Substitutions in a minibinder for an HxlR family regulator

The target is a bacterial transcriptional regulator of the HxlR family.

Target sequence: MAHDESPHDGWHCPAERTLEFLSGKWRPMVIYWLMDGPLRFNALQRRLGGVTHRTLSKTLKEMESDGLLSRRDYGEIPPRVDYSLTEKGRSLRPVLEAMAAWAEAGR

Starting binder sequence: SKELEERLVKALMKYAGMSEEEARELVESAKEKYGDFDSEESFRRAFGYIAAMAWAHQMGISEEEAAEFLREMARRLR

Here is the predicted structure of the unmutated complex.
Amino acid sequence: MAHDESPHDGWHCPAERTLEFLSGKWRPMVIYWLMDGPLRFNALQRRLGGVTHRTLSKTLKEMESDGLLSRRDYGEIPPRVDYSLTEKGRSLRPVLEAMAAWAEAGR
Amino acid sequence: SKELEERLVKALMKYAGMSEEEARELVESAKEKYGDFDSEESFRRAFGYIAAMAWAHQMGISEEEAAEFLREMARRLR
Repeated sequence: MAHDESPHDGWHCPAERTLEFLSGKWRPMVIYWLMDGPLRFNALQRRLGGVTHRTLSKTLKEMESDGLLSRRDYGEIPPRVDYSLTEKGRSLRPVLEAMAAWAEAGR
Repeated sequence: SKELEERLVKALMKYAGMSEEEARELVESAKEKYGDFDSEESFRRAFGYIAAMAWAHQMGISEEEAAEFLREMARRLR
């Protein structure tokens, strides 16, 4: 994984960029559930639990705008729309693993 | 290292909604557990802790509740 040198807010390092990308209640969980492949909106909503349609829709639009996931509309009848991680979104896996490693180490 | 610590404090305030006091305490705790962020491996471990606590703060849950969720996530990521 290459260093992220992109400008943001006039300061940069991979850590600060990562905190920005994982900001918000639901983003880490969306990334987590999409690690195994694409999911439809309702499947994501069920897995997250307690998130409203409005909030999840806003969250997914923001993550798409940030380049973390993509939305694919297959144009089918009945409609089929999938969300999947981009390579950029998938690159956050080591951060999720580090968070999990902290939790598994215990106290 | 001091510059990195200040940038982390500011990012925690901006993106996790922590007070300055909370953010500084979290960064100091990470240093106590993992060292002064002097290596890539040391920093990665510290950052995992920092990111987990920032997320718990945003969720409004305790450290223990966040750890329980993250342990479940770890089984799936394996």

All structures and outcomes here come from computed predictions, and none is measured.

1. Q: Would you expect Y15→N + R71→N to help the starting binder, our first parent, engage the target? A: No, the pair is predicted to hinder engagement. N15 still meets target L19, E20 and S23, but offers less surface than a ring. N71 shifts a backbone hydrogen bond from target A103 to E104 and removes a positive charge beside that glutamate. Either change could be responsible.

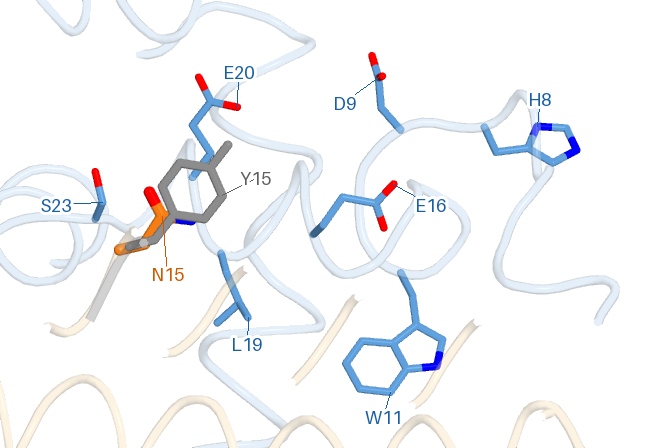
Binder Y15→N near target L19, E20 and S23, with the old side chain gray, the new one orange and target residues blue. Each close-up shows one of several predicted models, with close polar atoms joined by dashes; the text counts only contacts that most of the models share.

2. Q: True or false: L4→Q + R7→G + M73→N would outperform the parent in binding. A: False, the models put them about level. G7 gives up the salt bridge to target E16, and N73 keeps target Y32 but loses L96. Position 4 has no stable contact either way. The lost interactions seem dispensable here.

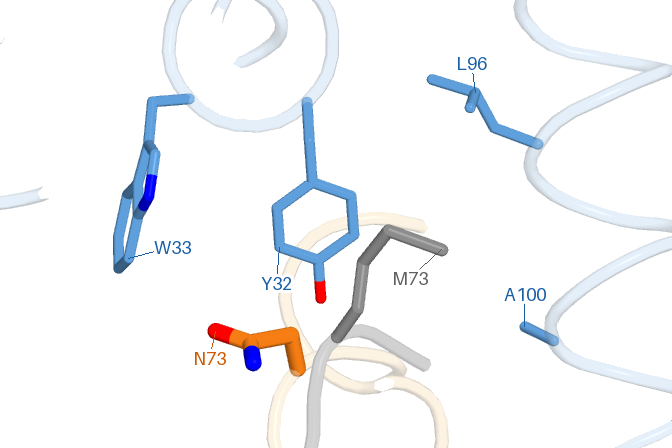
Binder M73→N near target Y32 and L96.

3. Q: Does L12→K + A52→L + R78→K favour or disfavour binding? A: It strongly disfavours predicted binding, and no reliable bound arrangement emerges. In the parent, L12 lies against target L19, A52 against M99 and W102, and R78 pairs with E104. A charge on a hydrophobic patch or crowding at position 52 could explain this, but the new contacts are unknown.

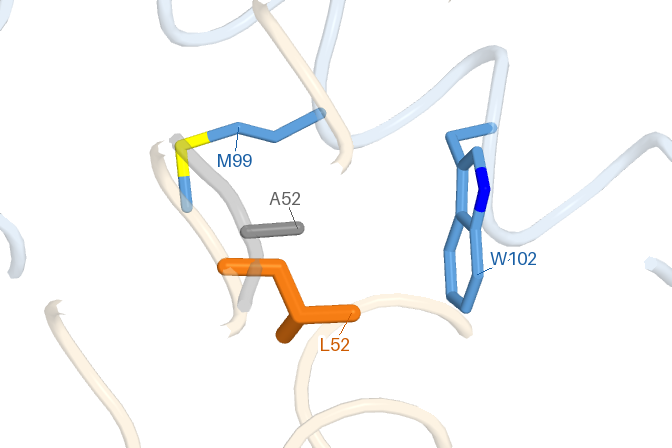
Binder A52→L near target M99 and W102.

4. Q: Should F47→Y + W55→G + E72→V help the binder engage? A: No, modelled engagement is much poorer. G55 abandons tryptophan's hydrogen bond to the target K25 backbone and its packing against P28 and M29, plausibly the main cost. Y47 gains a hydrogen bond to the target A15 backbone but loses L19. Position 72 has little contact to lose.

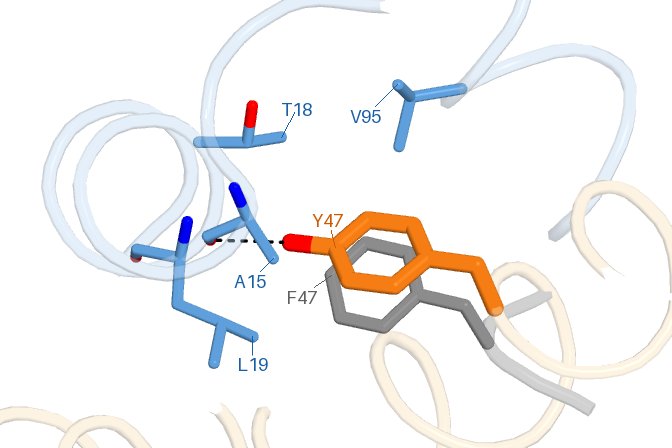
Binder F47→Y near target A15, T18, L19 and V95.

5. Q: True or false: M59→F + A67→I would beat the parent. A: False, it is predicted to fall far short. F59 reaches beyond target K25 to W26 and M29, while I67 keeps alanine's partners, target W102 and A103. The contacts do not explain the drop, though the added bulk may fit poorly.

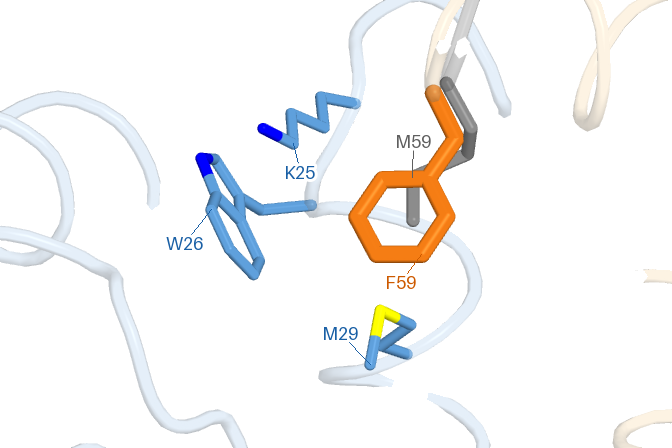
Binder M59→F near target K25, W26 and M29.

6. Q: How does Y49→S + A51→K + L70→M bear on binding? A: It disfavours binding in the models. S49 still touches target W102, but M70 loses it, as does binder E63. K51 hydrogen-bonds to the target L22 backbone while bringing a charge beside hydrophobic M99. Thinner coverage of W102 or that charge may be the cost.

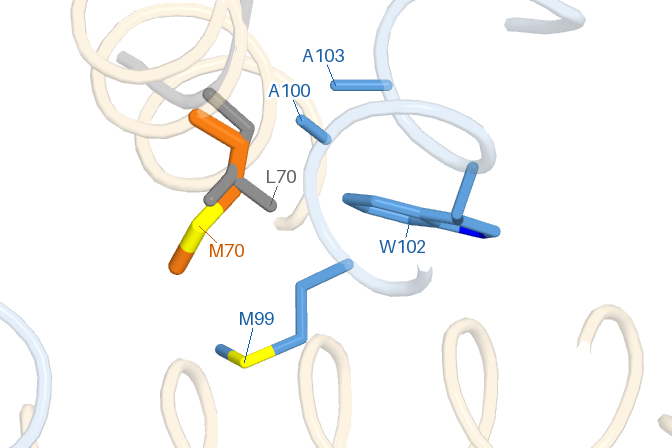
Binder L70→M near target M99, W102 and A103.

7. Q: Would you expect L8→V + A11→I + Q58→K to aid engagement? A: No, it is predicted to hinder it severely. K58 trades glutamine's packing and backbone hydrogen bond at target G24 for a bond to the S23 backbone. I11 retains target E16 and L19, and V8 loses only marginal contact. These modest shifts leave the size of the drop unexplained.

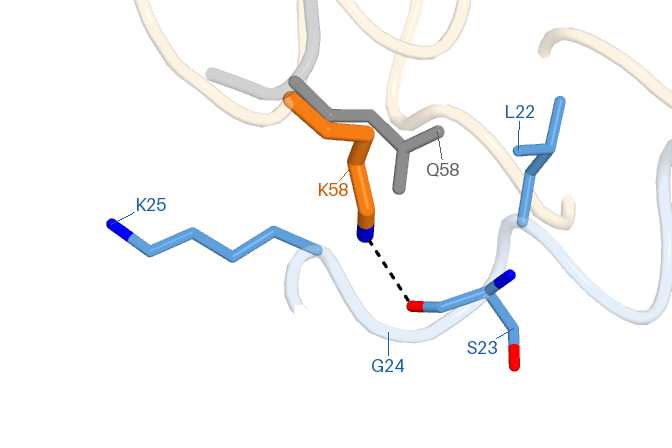
Binder Q58→K near target S23 and G24.

8. Q: True or false: R7→D + Y34→H would outdo the parent. A: False, a near tie is predicted. D7 replaces the salt bridge to target E16 with a like charge, while H34 gains packing and a hydrogen bond at target W102. The effects may cancel, although candidate 2 also tolerates losing this bridge.

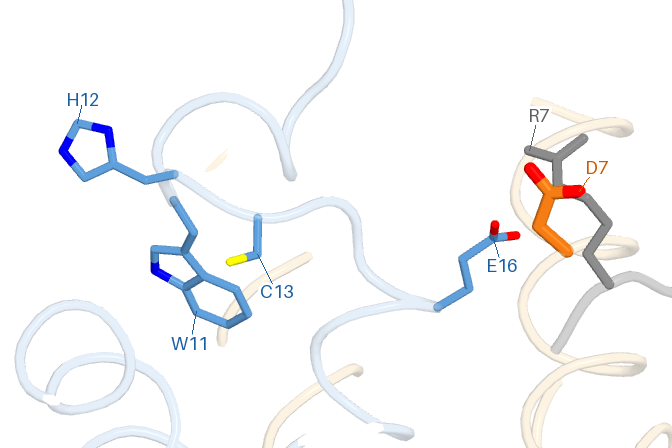
Binder R7→D near target E16.

9. Q: Is binding favoured or disfavoured by Y15→F + L70→F + R76→Q? A: Neither, by prediction. F15 keeps only target E20, F70 keeps only M99, and Q76 loses the salt bridge to D36. Binder W55 gains a hydrogen bond to the target G24 backbone, but the contacts do not clearly show why these losses are tolerated.

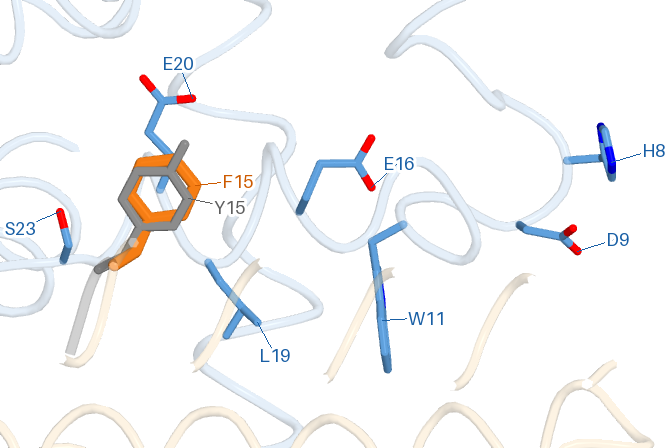
Binder Y15→F near target L19, E20 and S23.

10. Q: Would K33→R + Y49→M + A74→G help the binder engage? A: Yes, it is predicted to help, and this candidate becomes the parent. Unlike lysine, R33 reaches the target's C-terminus, hydrogen-bonding to the G106 backbone and resting against R107. M49 keeps target W102, while G74 only grazes A100 and E104. Arginine's reach is a plausible benefit, but it is not tested alone.

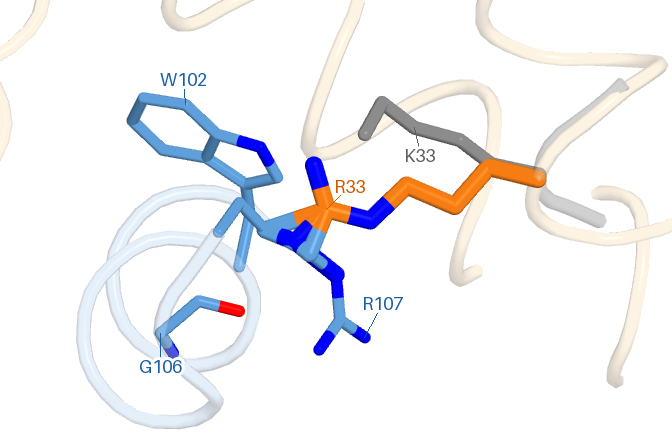
Binder K33→R near target G106 and R107.

11. Q: True or false: S29→E + F69→K + G74→Y would outperform the new parent. A: False, the two are expected to bind similarly. Y74 adds packing against target A100 and E104, while K69 loses target M29 and binder Q58 loses its hydrogen bond to G24. Position 29 of the binder stays clear of the target. Gains and losses may balance.

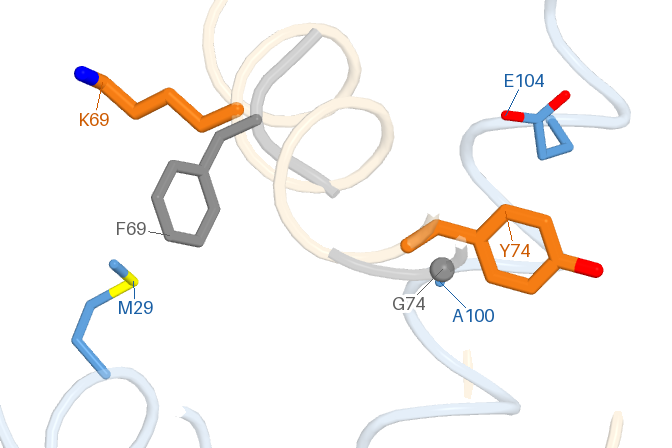
Binder G74→Y and F69→K near target M29, A100 and E104.

12. Q: Comment on what F47→W + F69→W does for binding. A: It disfavours computed binding. W47 keeps target A15, T18 and L19 but loses W11 and V95, while W69 still meets M29. Together with candidate 4, this suggests that phenylalanine fits the largely hydrophobic site around position 47 better than larger rings do.

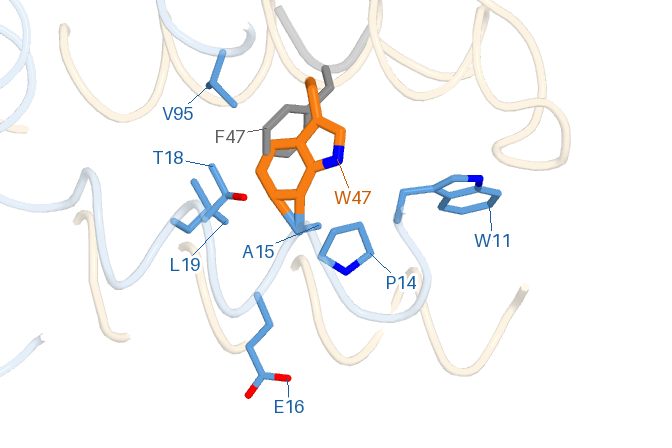
Binder F47→W near target W11, A15, T18, L19 and V95.

13. Q: Would you expect L12→Y + R71→V + R78→H to assist engagement? A: No, a large loss is predicted. V71 cannot make arginine's hydrogen bond to the target A103 backbone, and H78 loses the salt bridge to E104. Binder R33 also loses its bond to target G106, while Y12 still meets L19. A loosened polar hold on the target's C-terminal end is a likely contributor.

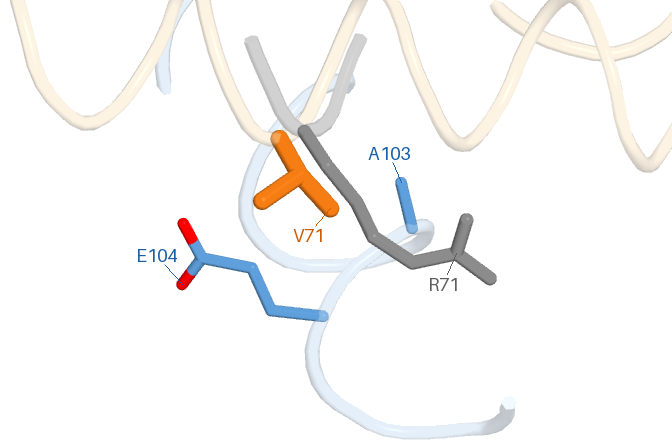
Binder R71→V near target A103 and E104.

14. Q: True or false: G48→M + W55→F would bind better than the parent. A: False, it trails badly in the models. F55 lacks the ring NH that bonds to the target K25 backbone, and it swaps M29 for M99. M48 presses against target A98 and W102, which glycine only skims. That bulk may push the helix away, since binder F47 also loses target V95.

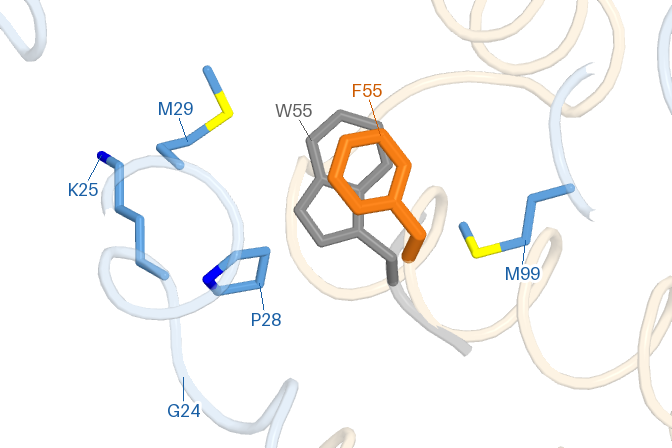
Binder W55→F near target K25, P28, M29 and M99.

15. Q: Does Y15→N + R44→Q + M73→I favour binding? A: It is predicted to disfavour it. N15 adds a backbone hydrogen bond with target S23, Q44 keeps W11, and I73 exchanges L96 for M29. The contacts show no clear cause, but both N15 candidates fare worse whereas the F15 candidate ties, hinting that a ring is useful here.

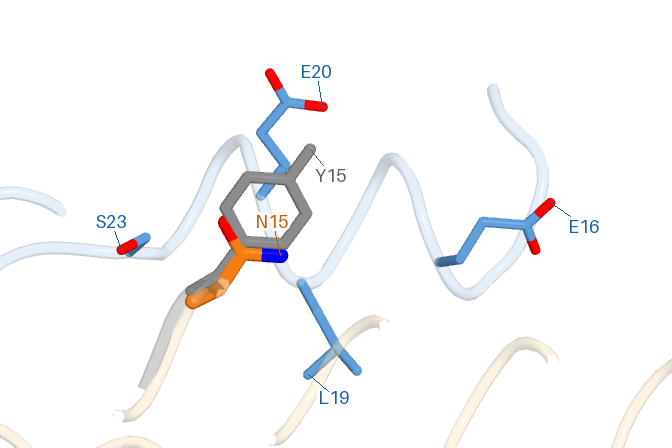
Binder Y15→N near target L19, E20 and S23.

16. Q: Should A66→I + F69→K help the binder engage? A: Yes, predicted engagement improves, and this becomes the parent. I66 reaches target W102, which alanine does not, and K69 maintains contact with M29. Binder W55 and L70 also gain target M99 and A103, respectively. Added hydrophobic cover on W102 is the likelier benefit, since K69 also appears in a tie, but neither substitution is isolated.

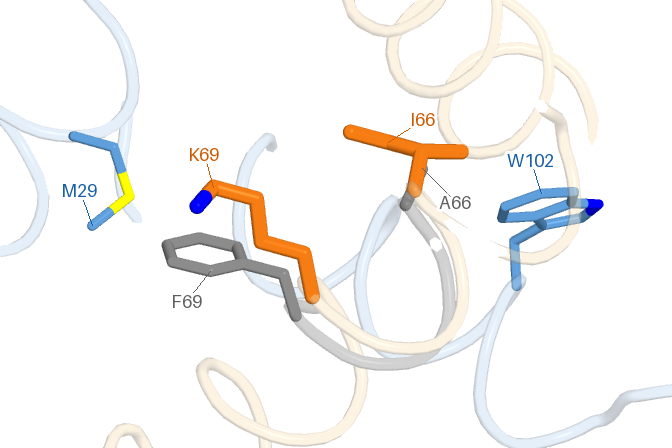
Binder F69→K and A66→I near target M29 and W102.

17. Q: True or false: F37→L + E40→P + I66→V would surpass this parent. A: False, they are modelled as roughly equal. V66 preserves the contact with target W102, so a smaller branched side chain seems sufficient. Position 37 remains off the interface, and P40 brushes target D9 instead of G10.

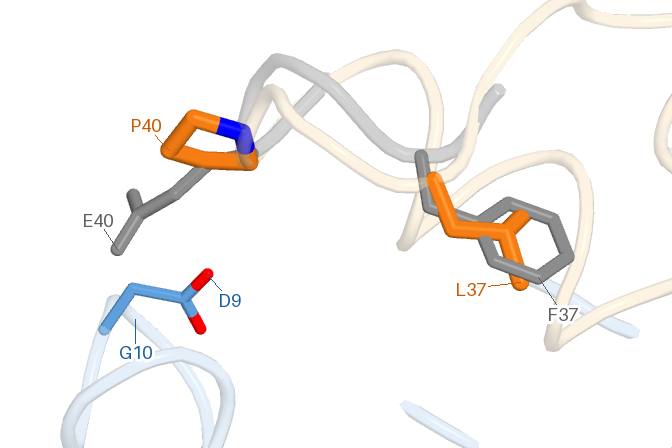
Binder E40→P and F37→L near target D9 and G10.

18. Q: What does A52→R + W55→Y mean for binding? A: It strongly disfavours predicted binding, and the binder shifts position. R52 leaves target M99 and W102, only skimming A103, G106 and R107. Y55 keeps the hydrogen bond to the target K25 backbone but loses P28 and M99. As in candidate 3, position 52 may lack room for a large side chain.

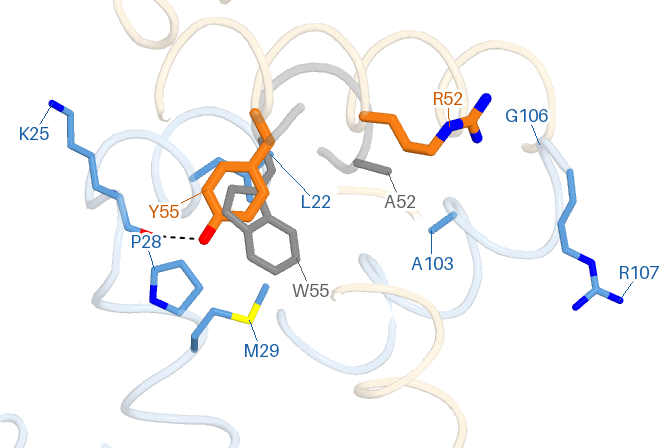
Binder W55→Y and A52→R near target K25, P28, M29 and A103.

19. Q: Would you expect L12→I + R75→Q to help engagement? A: No, predicted engagement seems unaffected. I12 touches target L19 more lightly than leucine does, and position 75 only grazes target E104 before and after. A similar aliphatic residue and a peripheral change appear easy to accommodate.

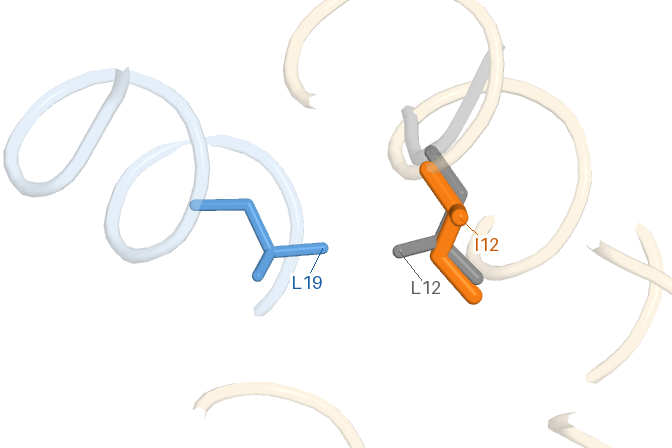
Binder L12→I near target L19.

The best design is candidate 16, which carries K33→R + Y49→M + A66→I + F69→K + A74→G and is predicted to bind far better than the start, with a confidently modelled interface.

Final binder sequence: SKELEERLVKALMKYAGMSEEEARELVESAKERYGDFDSEESFRRAFGMIAAMAWAHQMGISEEEIAEKLREMGRRLR

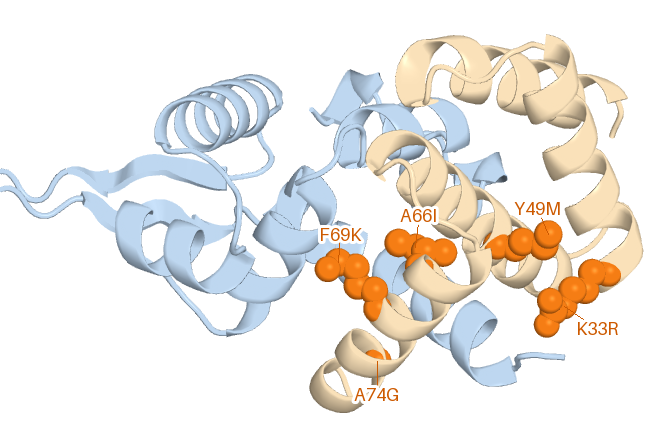
The final complex, with the target pale blue, the binder pale orange and side chains that differ from the start as orange spheres.

The predictions favour hydrophobic cover over target M99 and W102, supplied by binder M49, M53, L70, isoleucine or valine at 66, and alanines at 51, 52 and 67. They favour F47 against target A15, T18, L19 and V95, with an aliphatic residue at binder 12 and a ring at 15. Binder W55 combines broad packing with a hydrogen bond to the target K25 backbone, and every candidate replacing it fares far worse. Binder R71 and R78 appear worth keeping beside target A103 and E104. Binder R33 arrives with an improvement, though its contact is not among those seen in the final interface.

The salt bridges to target E16 and D36 seem more negotiable. The models argue against extra bulk at binder 47, 48, 51, 52, 59 and 67, and against lysine at 58, even where new contacts appear. Because the substitutions come in groups, these preferences remain inferences.